# Side-chain changes in a minibinder for a Pseudomonas tail fiber assembly protein

The target is a tail fiber assembly protein from Pseudomonas, or possibly one domain of it.

Target sequence: MKFYGNPEQPTAIYSYEADGSADWVIPKSYVLLDEAGYNAIRAIQAAENALTPEQLIAAALADRDNLLATAALRIAPLQDAVDLDEATPEDIANLKLWKQYRIALNRLEQQTAYPTTINWPVAPN

The binder is a helical miniprotein of 71 residues.

Starting design: SDDEMTPEDRKNIRALLKEMRKKLMKDPRDMKGMKRLIRRAEKKAKSKAAKRLLKPLMEAFSAADEWLKSQ

In silico complex, binder last:
Amino acid sequence: MKFYGNPEQPTAIYSYEADGSADWVIPKSYVLLDEAGYNAIRAIQAAENALTPEQLIAAALADRDNLLATAALRIAPLQDAVDLDEATPEDIANLKLWKQYRIALNRLEQQTAYPTTINWPVAPN
Amino acid sequence: SDDEMTPEDRKNIRALLKEMRKKLMKDPRDMKGMKRLIRRAEKKAKSKAAKRLLKPLMEAFSAADEWLKSQ
């Protein structure tokens, strides 16, 4: 594929067949990009995307959901031990720590810099 | 801590990106000029979030500049 820029849409990238089979449809105002031009436009696109709150939120929620799944796996047997009156004092302390961790994960949006910067809670061990 | 991107930093970075788009279409090979614009924005940036956004942008244009020198 070969890539073109559009002066009227400076961060848009258009792709066409490298063998020239589509050249007849390429607008004359488009500019063929070399590697440096392509990479430069992609860097600007990435910076623009990093400013959108929606994309930052989506990435944060995906990471949070993975951590929540881990927390659920740790909490379930500790909670079972408590429910069956078989928990040790260590089990009870660990359960509390894991529940606090899960609460912090569900409150990321309350952080001052959310979603731009997230202070991730640290998982217990 | 308070490392949220301030409204001023957001405005300055948006202005930077607009200026970079304009210059890129006039001269797609002027990576040194682009790096100069990014450095000005880095000096203005107050928040950690703004500095964190600008760092990979500077790295990309530094890499593009080195690529051009190797051609």

The site centers on a target helix displaying Ala36, Ala40, Ala43, Ile44, Ala47, Glu48 and Leu51, with loop residues Pro7, Pro10 and Asp34 alongside. The binder meets it mainly through its first and third helices. Each mutant is built on the best design so far, called the working design, and compared with it. All structures and binding effects here are computed, not measured.

## 1. R10I

Binder Arg10, in the first helix, only grazes target Leu51 and Thr116. Changing it to isoleucine is expected to help, and this mutant becomes the working design. Ile10 rests against target Gln55 and Ala59, while binder Arg14 gains contact with target Leu56 and a hydrogen bond to the Thr116 backbone. The benefit may come from either position.

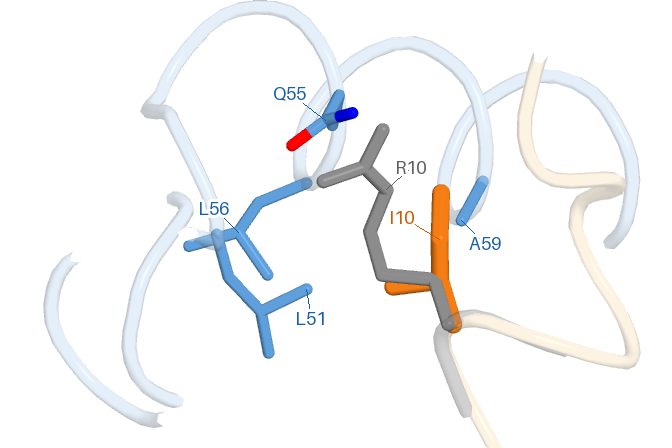
R10I with target Leu51, Gln55, Leu56 and Ala59, the old binder overlaid on the new pose; old side chains are gray, new ones orange and target residues blue. Throughout, dashed lines are the polar contacts of just the one model drawn; only those that persist from model to model count as bonds in the text.

## 2. I10M and M20F

Binder Ile10 touches target Gln55 and Ala59, and binder Met20 lies against target Ile44. Together these changes are expected to hurt badly. The mutant cannot be placed reliably on the target. A rigid phenyl ring may fit poorly where flexible methionine sat, but neither change is tested alone.

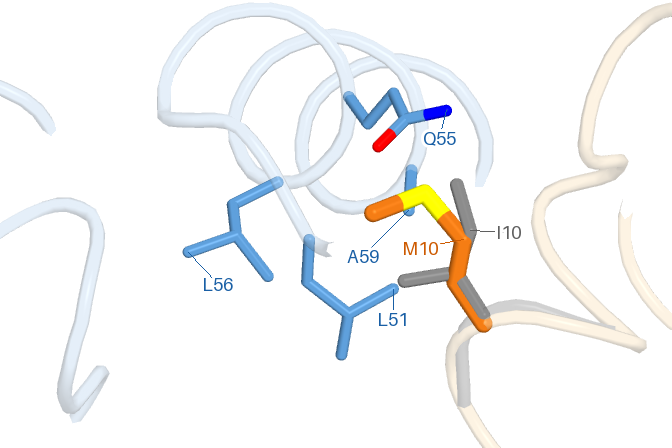
I10M overlaid on the earlier pose, with target Leu51, Gln55, Leu56 and Ala59.

## 3. R21F and L57M

Binder Arg21 touches target Pro10, hydrogen-bonds to Thr11 and forms a salt bridge with Glu48. Binder Leu57, in the third helix, covers target Ala43, Ile44 and Ala47. The pair is expected to hurt. Phe21 touches target Pro10, Thr11 and Ile44 but cannot make arginine's polar bonds, and Met57 retains only Ala47. Either loss could matter.

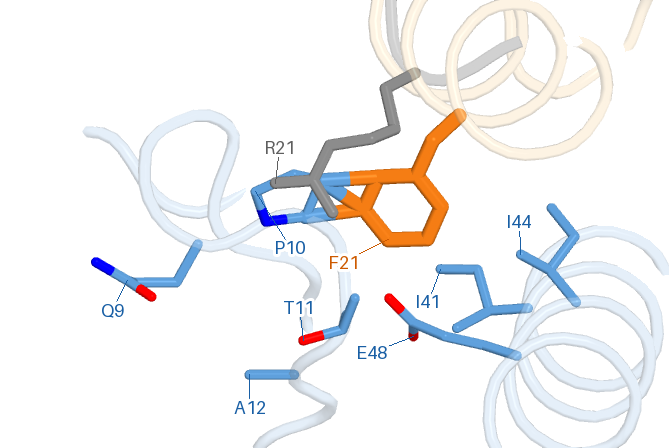
R21F among target Pro10, Thr11, Ile44 and Glu48.

## 4. R21T and L57F

This mutant again replaces binder Arg21, the partner of target Thr11 and Glu48, and binder Leu57, which lies over target Ala43, Ile44 and Ala47. It is expected to hurt severely, and no dependable binding pose emerges. Threonine is short and uncharged, so it cannot supply the salt bridge, while phenylalanine may crowd the target helix.

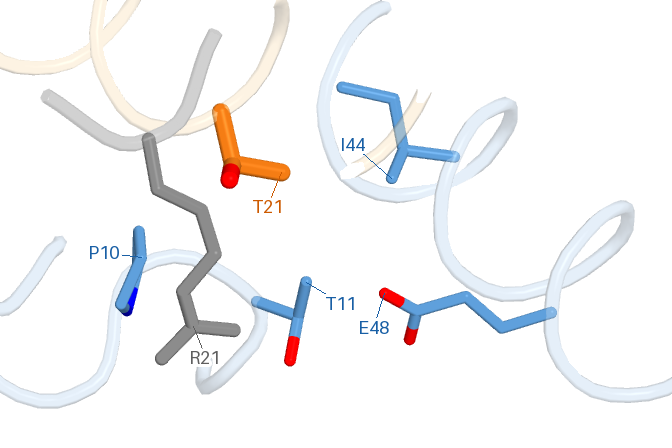
R21T with target Pro10, Thr11, Ile44 and Glu48.

## 5. L53R

Binder Leu53 sits against target Ala47, Ala50 and Leu51. Arginine here is expected to make little difference, so the working design stays. Arg53 touches target Ala50 and hydrogen-bonds to its backbone, while binder Met5 loses target Leu51. The new bond may offset the lost nonpolar contacts.

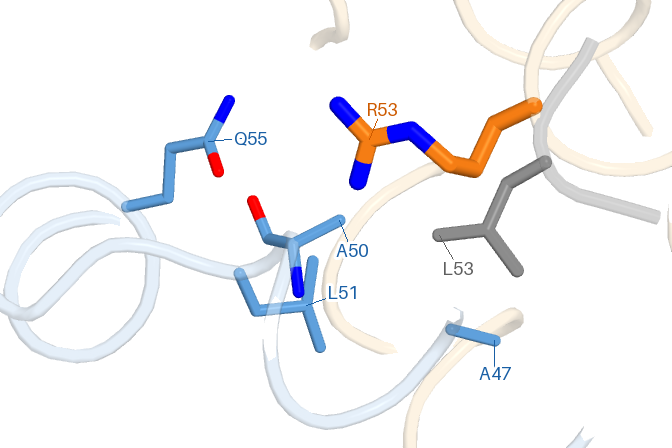
L53R beside target Ala47, Ala50, Leu51 and Gln55.

## 6. R14G and L57Y

Binder Arg14 contacts target Leu56 and the Thr116 backbone, and binder Leu57 covers target Ala43, Ile44 and Ala47. Replacing both is expected to hurt greatly, leaving the binder's placement uncertain. Glycine removes a side chain and tends to destabilize helices. Tyrosine is also the second aromatic ring at position 57 to accompany a steep drop, which hints at limited room.

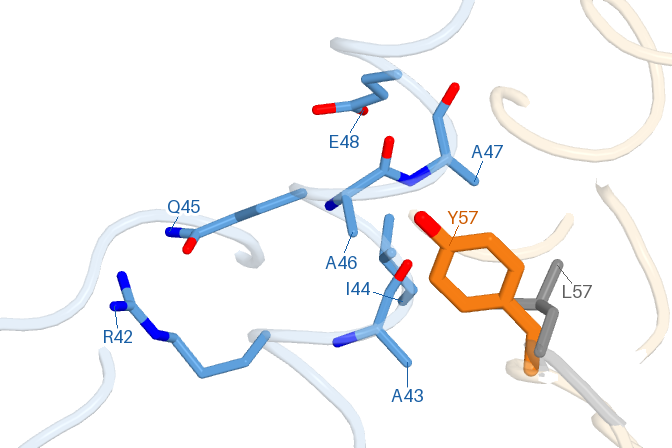
L57Y overlaid on the earlier pose, with target Ala43, Ile44, Ala47 and their neighbors.

## 7. L57M

Now methionine alone replaces binder Leu57 over target Ala43, Ile44 and Ala47. This is expected to neither help nor hurt, and is not kept. Met57 holds target Ala43 and Ala47, with minor contact shifts along the binder's first helix. A flexible nonpolar chain seems acceptable here, which points to R21F as the likelier cause of the decline in mutant 3.

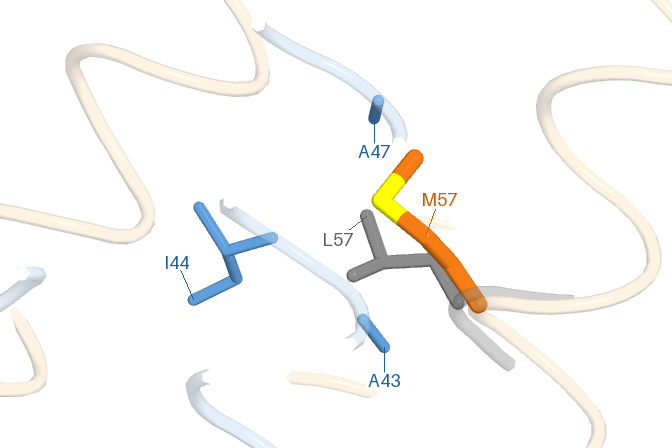
L57M against target Ala43, Ile44 and Ala47.

## 8. A60G

Binder Ala60 makes only glancing contact with target Ala43. With glycine, predicted binding is essentially unchanged, and alanine stays. Gly60 skims target Asn39 and Ala43, and binder Phe61 gains contact with that alanine. The missing methyl group probably contributed little.

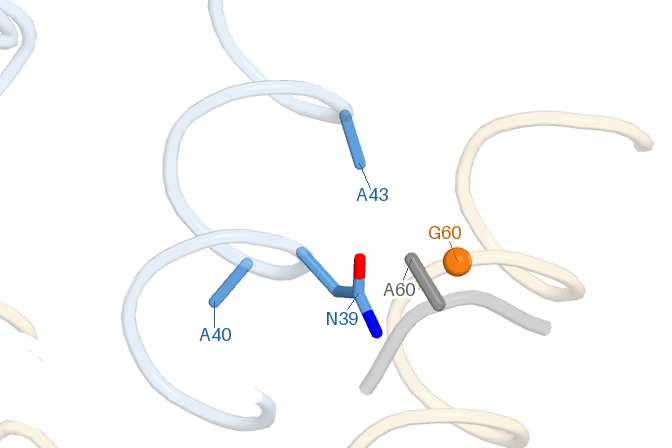
A60G near target Asn39, Ala40 and Ala43.

## 9. M25W and E42Q

Binder Met25, in the first helix, touches target Pro7 and Pro10. Binder Glu42, in the second, has no lasting target contact. These changes are expected to help, and both enter the working design.

Trp25 spreads across target Gly5, Asn6, Pro7, Pro10 and Val31 and hydrogen-bonds to the Pro10 backbone. Binder Leu24 also gains contact with that proline. Tryptophan suits such a loop, offering a flat face for proline rings and an NH for a backbone carbonyl. It is the likelier contributor, since Gln42 stays off the target, though the two changes are not separated.

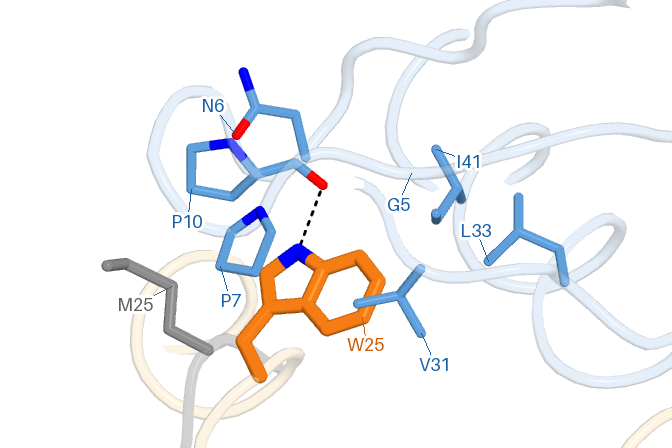
M25W with target Gly5, Asn6, Pro7, Pro10 and Val31.

## 10. F61I and L68R

In the third helix, binder Phe61 covers target Ala40 and Ile44, and binder Leu68 touches target Ala36. No clear effect is expected from this pair, and it is set aside. Ile61 reaches only Ala40, while Arg68 keeps Ala36 and adds a salt bridge with target Asp34. That gain may balance the losses, which include binder Arg21's hydrogen bond to target Thr11.

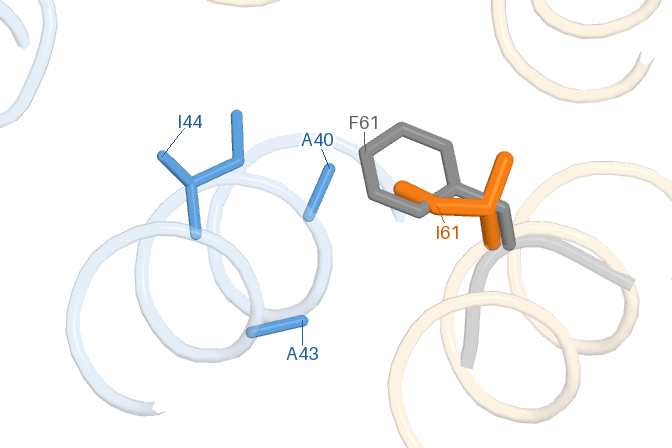
F61I facing target Ala40, Ala43 and Ile44.

## 11. M5L and F61L

Binder Met5, in the opening loop, contacts target Leu51, and binder Phe61 spans target Ala40 and Ile44. Leucine at both positions is expected to leave binding much as it is, so neither is adopted. Leu5 merely brushes target Leu51 and Gln55, and Leu61 keeps Ala40. Position 61 apparently tolerates a smaller nonpolar side chain.

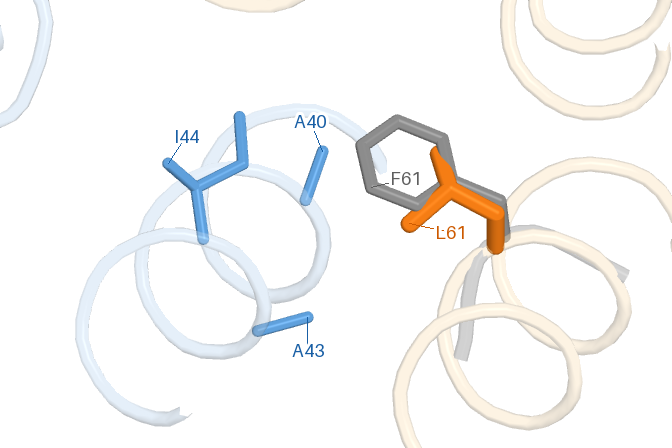
F61L facing target Ala40, Ala43 and Ile44.

## 12. M5F and L53F

Binder Met5 touches target Leu51, while binder Leu53 now contacts target Ala47 and Ala50. The two phenylalanines are expected to have little net effect and are not retained. Phe5 shifts to target Gln55, and Phe53 adds Leu51 to the alanines. This end of the site seems permissive, with position 53 accepting leucine, arginine or phenylalanine.

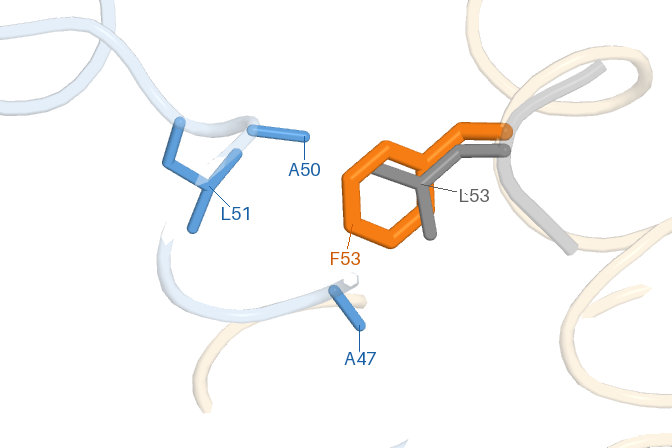
L53F beside target Ala47, Ala50 and Leu51.

## 13. F61D and L68S

Binder Phe61 lies on target Ala40 and Ile44, and binder Leu68 on target Ala36. This mutant is expected to hurt substantially. Neither Asp61 nor Ser68 maintains contact with the target, and binder Ile13 loses target Leu51. Short polar side chains probably leave this nonpolar face uncovered, and aspartate is costly to withdraw from water.

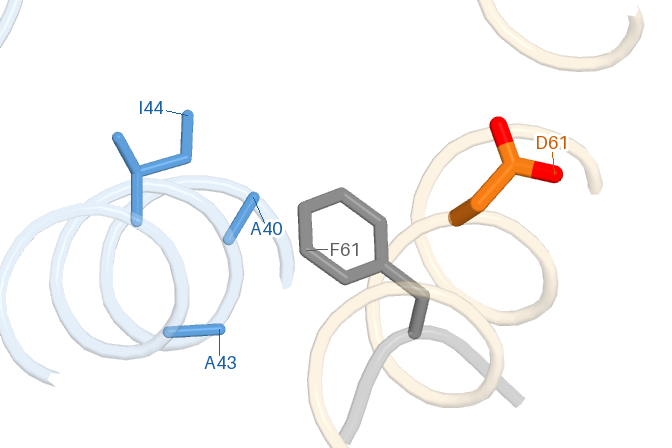
F61D with target Ala40, Ala43 and Ile44.

## 14. I10R and L68I

Binder Ile10, against target Gln55 and Ala59, reverts to arginine, and binder Leu68, against target Ala36, becomes isoleucine. The combination is expected to help and becomes the working design.

Arg10 only skirts target Leu51, Leu56 and Thr116, and Ile68 keeps Ala36. Binder Lys11 loses its salt bridge with target Asp63, and binder Arg14 loses target Leu56. These contacts do not explain the gain. Since R10I was favored earlier, the preference at position 10 may depend on the rest of the binder, or L68I may outweigh the reversal.

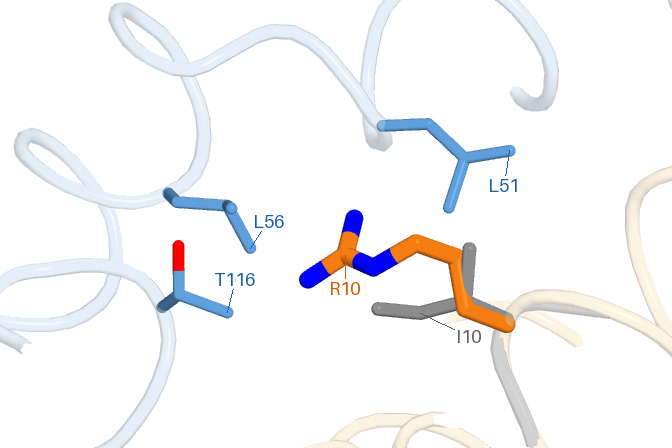
I10R with target Leu51, Leu56 and Thr116, the old binder overlaid on the new pose.

## 15. L24M and F61E

Binder Leu24 nestles among target Pro10, Ile41 and Ile44, and binder Phe61 covers target Ala40 and Ile44. Changing both is expected to hurt sharply, and the modelled complex is unreliable. As in mutant 13, an acid at position 61 would face nonpolar residues, a plausible cause, although methionine at 24 may also contribute.

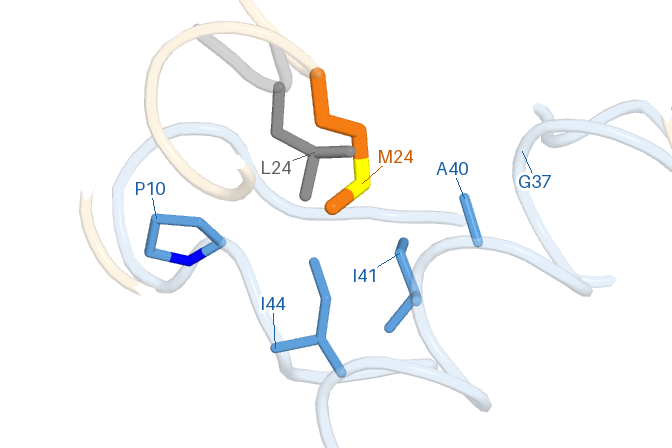
L24M with target Pro10, Ala40, Ile41 and Ile44.

## 16. L24H and I68S

Binder Leu24 contacts target Pro10, Ile41 and Ile44, while binder Ile68 rests on target Ala36. These changes are expected to hurt a great deal. No trustworthy pose is found, so new contacts are unknown. Both put polar groups where nonpolar surfaces met, and either could be responsible.

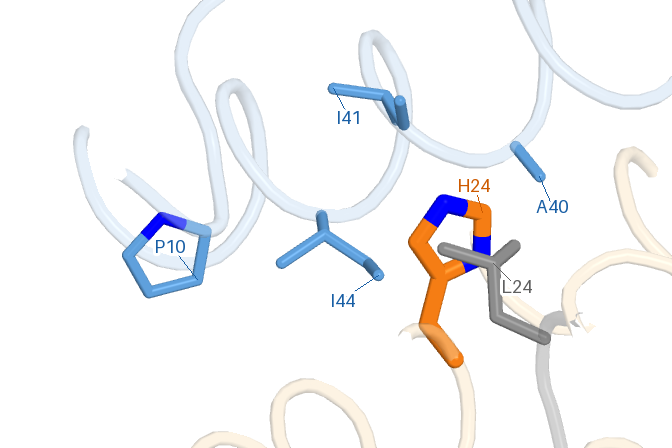
L24H with target Pro10, Ala40, Ile41 and Ile44.

## 17. W25M and R52K

Binder Trp25 now covers target Gly5, Pro7, Pro10, Val31 and Leu33 and hydrogen-bonds to the Pro10 backbone. Binder Arg52 makes no persistent target contact. This pair is expected to hurt heavily.

Met25 touches target Gly5, Asn6, Pro7 and Pro10 but loses Val31, Leu33 and the hydrogen bond. Binder Arg21 also loses its bond to target Thr11, and binder Leu24 its contact with target Ile44. Because Lys52 remains off the target, removing tryptophan is the likelier cause, consistent with mutant 9.

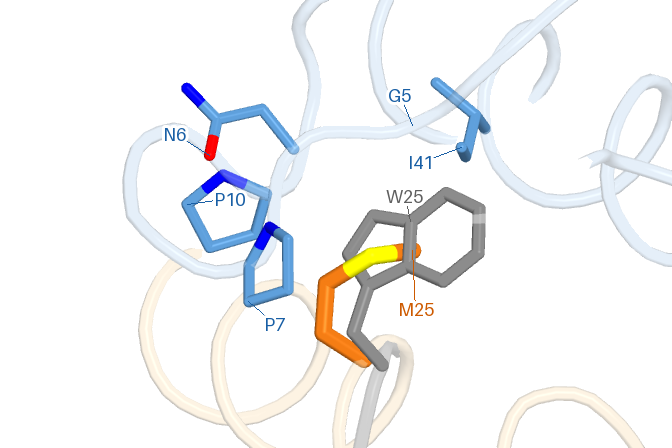
W25M with target Gly5, Asn6, Pro7, Pro10 and Ile41, the old binder overlaid on the new pose.

## The final design

Mutant 14 is the best overall, carrying M25W, E42Q and L68I, with position 10 back at arginine. It is predicted to bind far better than the starting design, and its interface is modelled with confidence.

Final sequence: SDDEMTPEDRKNIRALLKEMRKKLWKDPRDMKGMKRLIRRAQKKAKSKAAKRLLKPLMEAFSAADEWIKSQ

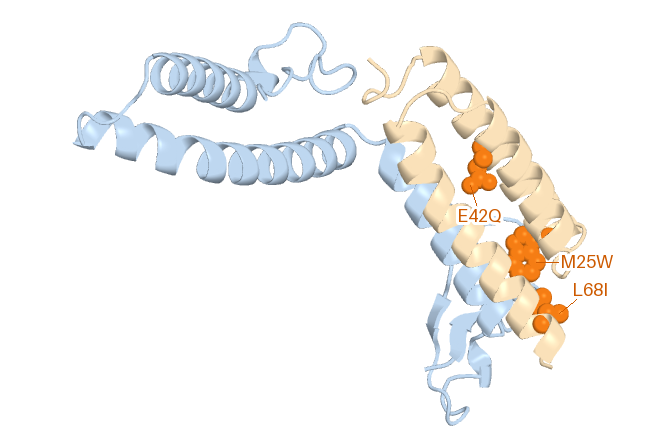
The final complex, with the target pale blue, the binder pale orange and side chains that differ from the start as orange spheres.

## What this target wants

The predictions favor nonpolar cover along the target helix. Binder Leu17, Met20, Leu24, Leu57 and Phe61 cover the stretch from target Ala40 to Ala47, while binder Trp67 and Ile68 meet target Ala36. Position 57 accepts leucine or methionine, and position 61 phenylalanine, leucine or isoleucine. Binder positions 5 and 53 are more forgiving, and position 10 shows no settled preference.

Beside that helix, the predictions favor tryptophan at binder position 25, spanning the target's proline-containing loop and bonding to its backbone. They also favor arginine at 21, linking target Thr11 and Glu48. Binder Arg29 supplies another salt bridge, to target Asp34, but is never varied.

The poorly scoring mutants suggest avoiding acids at binder position 61, aromatic rings at 20 or 57, serine at 68, glycine at 14, and replacement of Arg21, Leu24 or Trp25. Each warning comes from paired changes, so the blame on any one position remains an inference.